Scientist: A tryptophan sits in a loop of our target, a bacterial morphogenetic protein, at the site facing a 92-residue minibinder.

The target sequence is: MKERPILFNGAMVRAVLAGTKTQTRRIFKAKNGGVWPNERDLPGMRQILRNCSYGQPGDRLWVRETFAEGIHQMADVNHWAYAADRFGEQQRLGDLWKPSIHMPRAASRLTLEVTGVRVERLQDISEADAQAEGAMPLDPCDHARRSCAEIGCSGPQDYRGGFKALWESINGPGSWEANPWLWVVEFKKTAQGASA

The starting binder is: SEEFEKFIKDALKLAENFSPEVREKAEKLIDEYYYLLENYDDLEPLEIRDLEHVLIRRLRYLFLEARKEGKGNVSKDTINKFFDKALAGYNQ

How are its variants judged?

Colleague: Structures and outcomes alike are computed, so each verdict reflects a modelled interface and no laboratory measurement. Each step makes one substitution in the template, meaning the best design so far, and is compared with it.

Scientist: What does R58L do, in the binder's third helix?

Colleague: It is expected to reduce affinity. Arginine hydrogen-bonds to the backbone of that tryptophan, target W97. Leucine's side chain cannot make this bond, which may explain the loss, but the variant has no reliable placement on the target.

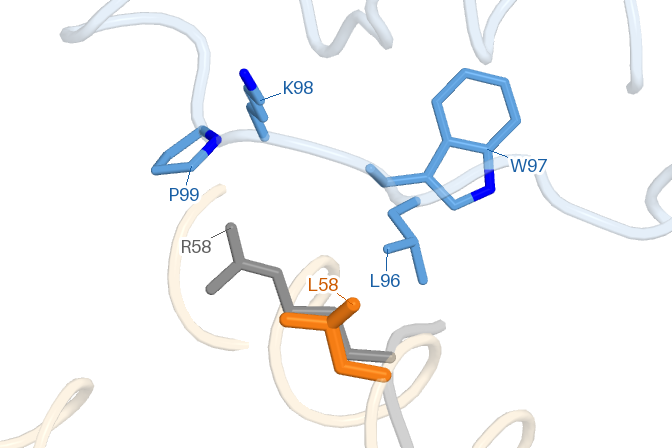
R58L, with the old side chain in gray, the new one in orange, and target L96, W97, K98 and P99 in blue. Each close-up shows one of several predicted models, with close polar atoms joined by dashes; some don't hold up in repeat predictions, and the text doesn't count them.

Scientist: And D50Y, earlier in that helix?

Colleague: That variant is predicted to bind more weakly. Aspartate hydrogen-bonds to target T66 and S100, including the S100 backbone. With tyrosine the binding arrangement is uncertain; a bulky, neutral ring probably suits these polar groups less than a carboxylate does.

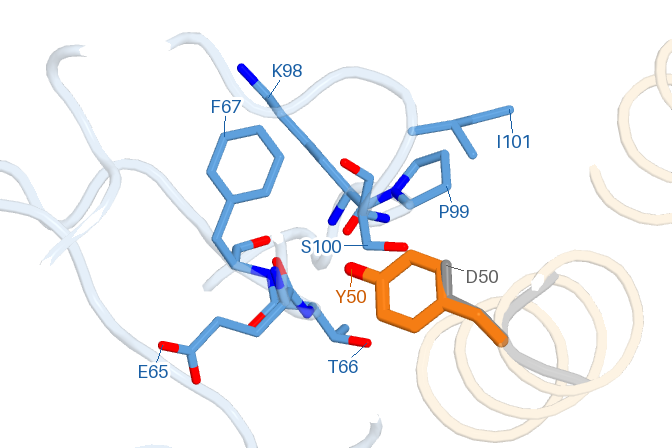
D50Y laid onto the template's pose, near target T66, P99 and S100.

Scientist: What about R58N?

Colleague: It is expected to enhance affinity greatly, and it becomes the template. Asparagine keeps the bond to the target's W97 backbone, adds one to Q90, and rests against L96 and W97. Binder V54 also gains contact with target W97, and binder Y61 with target Q90 and L96, although binder Q92 loses its backbone bond to target R86. The compact amide may let the helix settle closer to the loop.

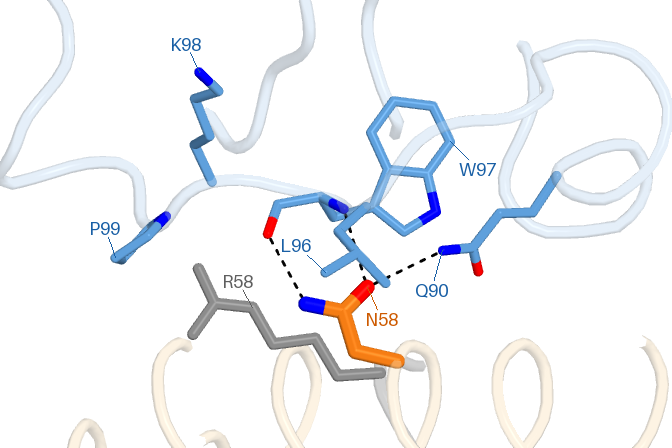
R58N beside target Q90, L96 and W97.

Scientist: How does P45D fare, near the start of the third helix?

Colleague: It is predicted to be very harmful. Proline lies against target I170 and N171, whereas the aspartate variant cannot be placed with confidence. Putting a charge beside the nonpolar isoleucine may be costly.

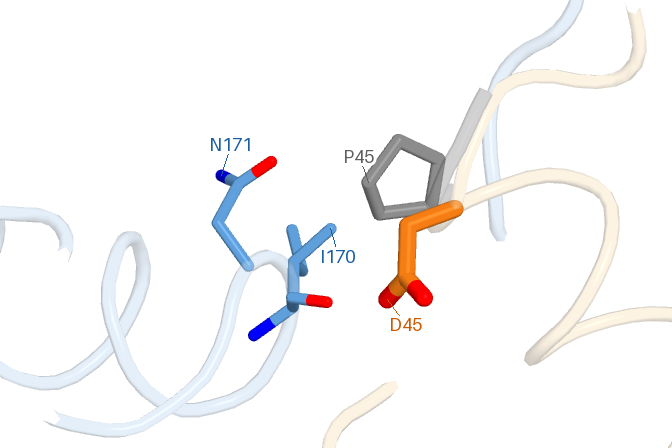
P45D overlaid on the template's pose, with target I170 and N171.

Scientist: And P45Y at the same position?

Colleague: This is expected to be a much weaker binder, again with no dependable arrangement on the target. Since neither a small acid nor a large aromatic replaces proline, I infer that its compact shape against target I170 and N171, or its constraint on the backbone, matters.

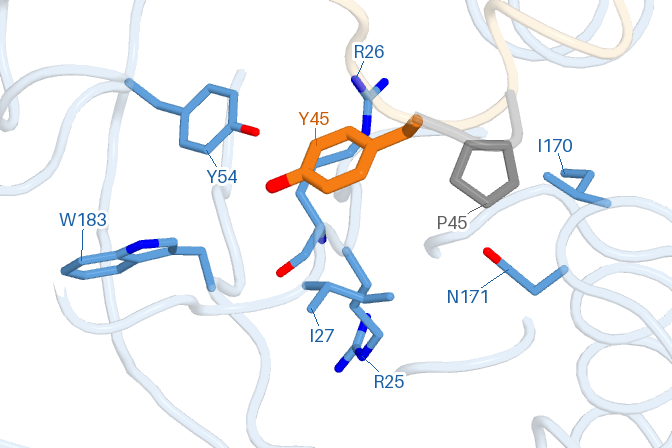
P45Y overlaid on the template's pose, among target R26, Y54, I170, N171 and W183.

Scientist: What happens with N58S?

Colleague: The substitution is expected to reduce affinity sharply. Serine only grazes target W97, giving up asparagine's hydrogen bonds and its contact with L96. Binder L46 also loses target M12, and binder Y61 loses target Q90. Polarity alone seems insufficient, perhaps because serine is too short to reach the same partners.

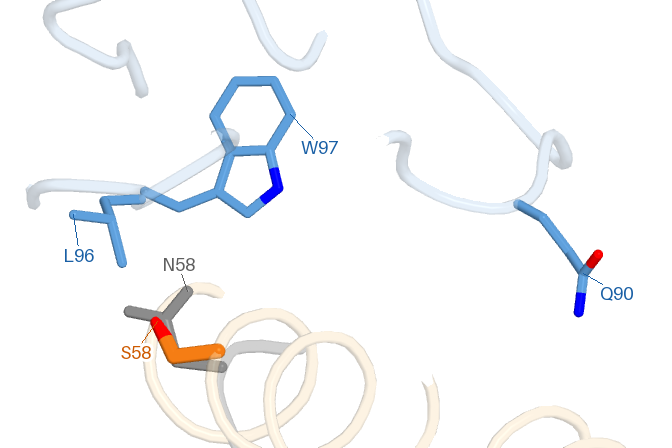
N58S with target Q90, L96 and W97.

Scientist: Next door on the binder, what about R57M?

Colleague: That design is predicted to bind more tightly and becomes the template. Arginine lies against target F87 and W97; methionine keeps W97 and exchanges F87 for A83. Meanwhile, binder Y61 trades target Q90 for target R92. A flexible, uncharged side chain plausibly suits this largely nonpolar patch better.

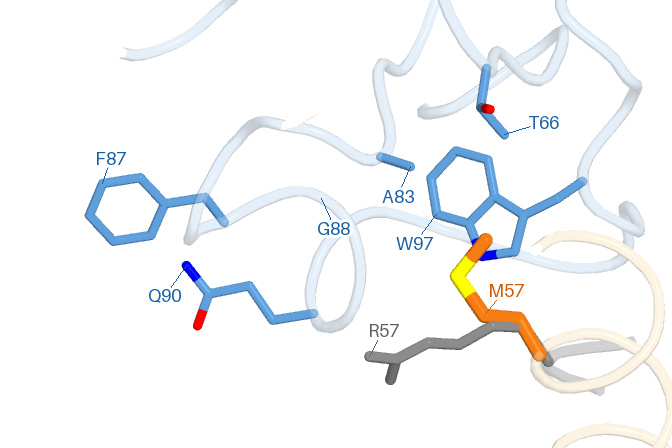
R57M near target A83, F87 and W97.

Scientist: What does V54W do, about a helical turn earlier?

Colleague: It is predicted to be harmless but no real help, so the template keeps valine. Valine touches target T66, W97 and P99, while tryptophan covers W97, K98 and P99 and bonds to the W97 backbone. Binder L36 gains target P99 as binder L51 loses it. Binder D50 gains target L7 but loses its bonds to T66 and the S100 backbone. The gains and losses may cancel.

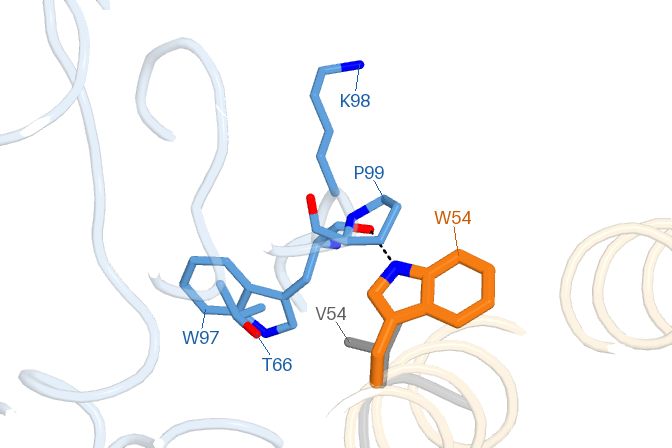
V54W with target T66, W97, K98 and P99.

Scientist: And N91Q, in the binder's tail?

Colleague: Affinity is expected to stay about the same, and the substitution is not kept. Asparagine only brushes target A11 and R14, while glutamine bonds to R14 through its own backbone, which needs no particular side chain. Binder Q92 picks up target F87, and binder Y61 loses target R92.

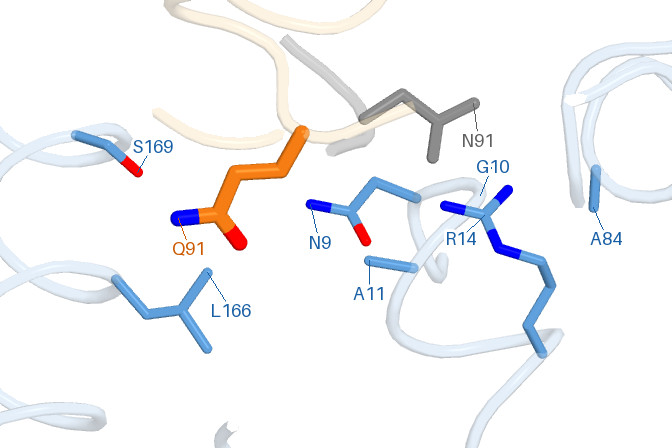
N91Q near target N9, A11 and R14.

Scientist: Back in the third helix, how does L46H do?

Colleague: It is predicted to bind far more weakly. Leucine nestles among target L7, N9, M12 and I170. Histidine leaves them all, instead touching and hydrogen-bonding to target R26. That new bond apparently cannot repay the loss of a mostly hydrophobic fit.

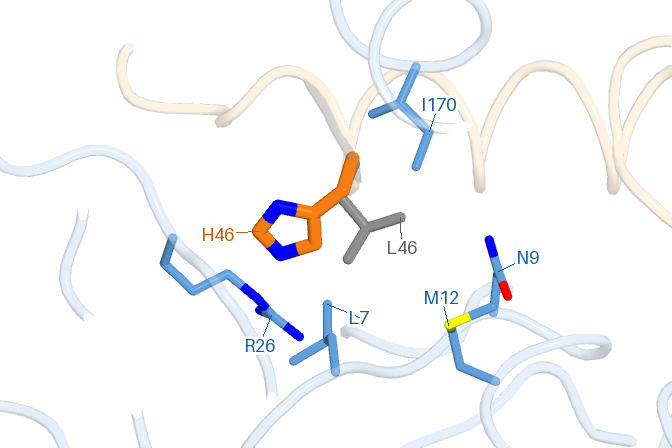
L46H among target L7, N9, M12, R26 and I170.

Scientist: What about D50E?

Colleague: This one is predicted to be helpful, and it joins the template. Glutamate preserves aspartate's bonds to target T66, S100 and the S100 backbone, while adding close contact with L7, P99 and S100. Binder Y61 loses target R92. The extra methylene seems to fill space while keeping the carboxylate within reach of its partners.

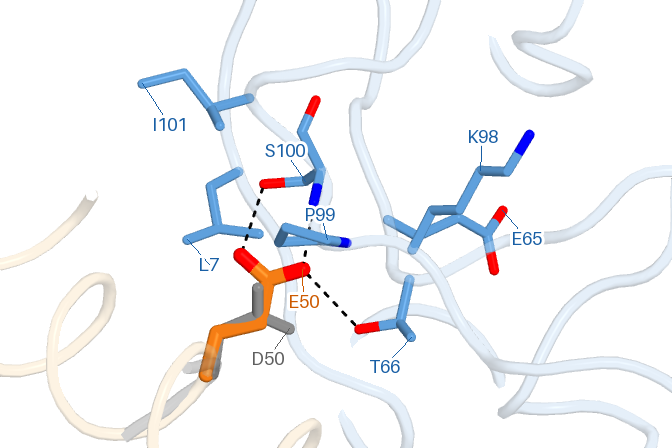
D50E with target L7, T66, P99 and S100.

Scientist: And Y40W, in the binder loop before that helix?

Colleague: The predicted effect is neutral, so tyrosine stays. Either ring leans on target I101, and the larger one finds no additional partner.

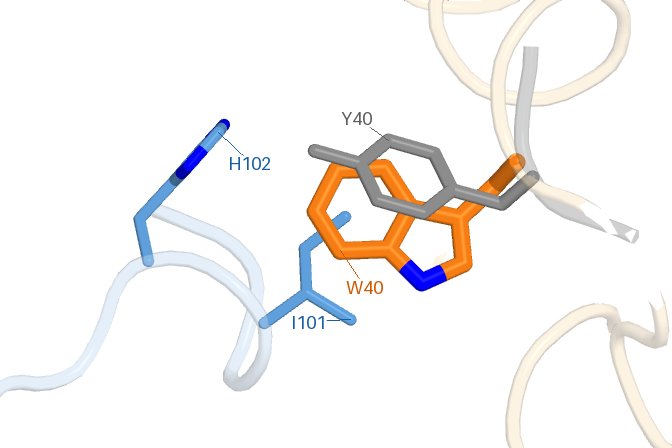
Y40W beside target I101 and H102.

Scientist: What comes of R49N, in the third helix?

Colleague: It is expected to leave affinity essentially unchanged, and the template retains arginine. Asparagine maintains contact with target I170 but drops the bond to the S169 backbone. That bond may be worth little, as is common where water can readily take a partner's place.

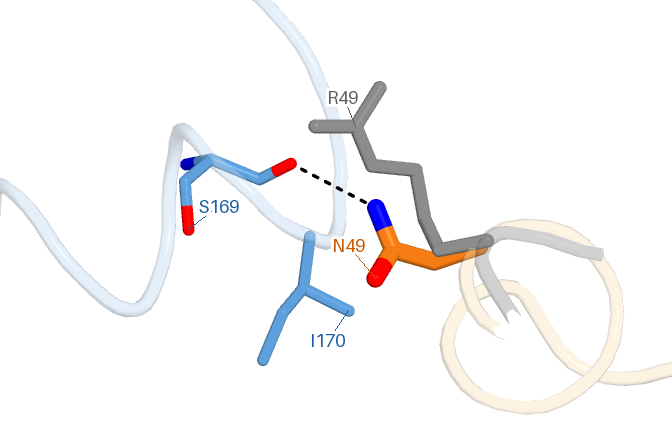
R49N with target S169 and I170.

Scientist: How about E47F, two residues earlier?

Colleague: That is expected to be an equally strong binder, more or less, and is not carried forward. Phenylalanine keeps glutamate's contact with target L7 and also reaches I101. Binder Y61 gains a bond to the backbone of target G94, but binder E50 loses target L7, possibly offsetting the additions.

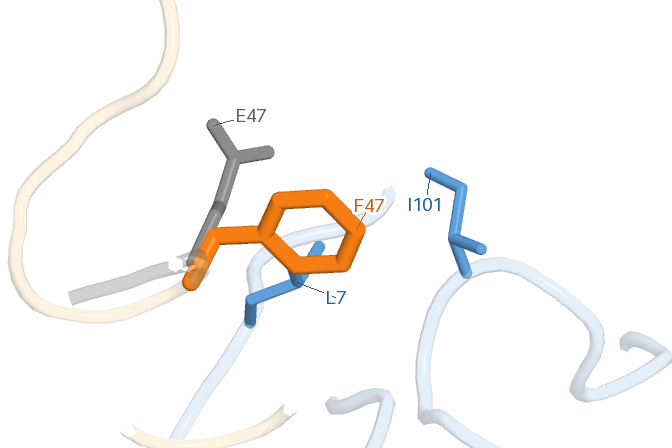
E47F near target L7 and I101.

Scientist: And N58A?

Colleague: It is predicted to be harmful, so asparagine remains. In this template, asparagine touches target L96 and W97 and bonds to the W97 backbone; alanine makes no lasting contact. Binder V54 also loses target W97, and a new contact between binder L87 and target Q91 apparently does not compensate.

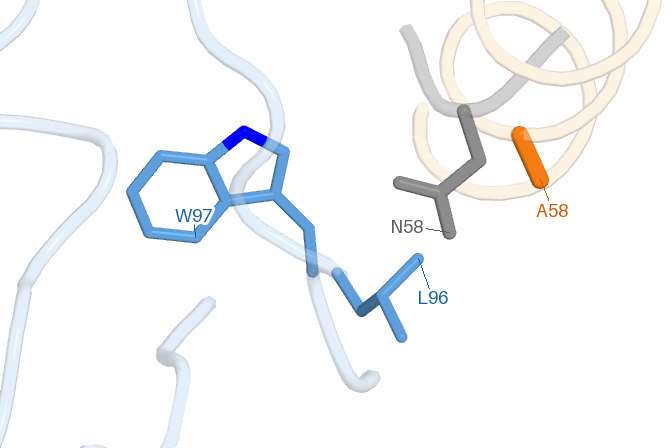
N58A beside target L96 and W97.

Scientist: Which design ranks best overall?

Colleague: The one carrying R58N, R57M and D50E. It is expected to be a much stronger binder than the start, and its interface is modelled with confidence.

Its sequence is: SEEFEKFIKDALKLAENFSPEVREKAEKLIDEYYYLLENYDDLEPLEIRELEHVLIMNLRYLFLEARKEGKGNVSKDTINKFFDKALAGYNQ

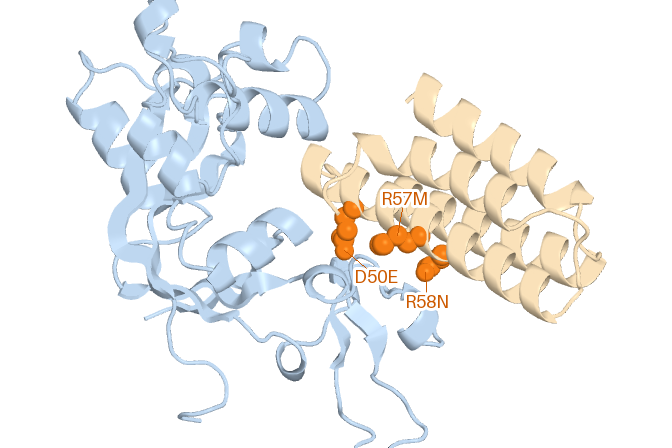
The whole final complex, with the target in pale blue, the binder in pale orange, and the side chains from D50E, R57M and R58N as orange spheres.

Scientist: So what does this target want from a binder?

Colleague: The predictions favor a helix that combines well-placed hydrogen bonds with snug nonpolar contact. At binder position 58 they prefer asparagine, whose amide reaches the target's W97 backbone. At binder 50 they favor a carboxylate facing target T66 and S100, with glutamate ahead of aspartate. They also favor binder M57 against target W97, binder L46 among target L7, M12 and I170, and binder P45 beside target N171.

On the binder, they argue against leucine, serine or alanine at 58, tyrosine at 50, histidine at 46, and aspartate or tyrosine at 45. Positions 40, 47, 49, 54 and 91 each tolerate the one substitution tried, with no predicted gain. Larger rings bring no modelled benefit in these steps, so the predictions favor matching each side chain's length and chemistry to its partners over adding bulk.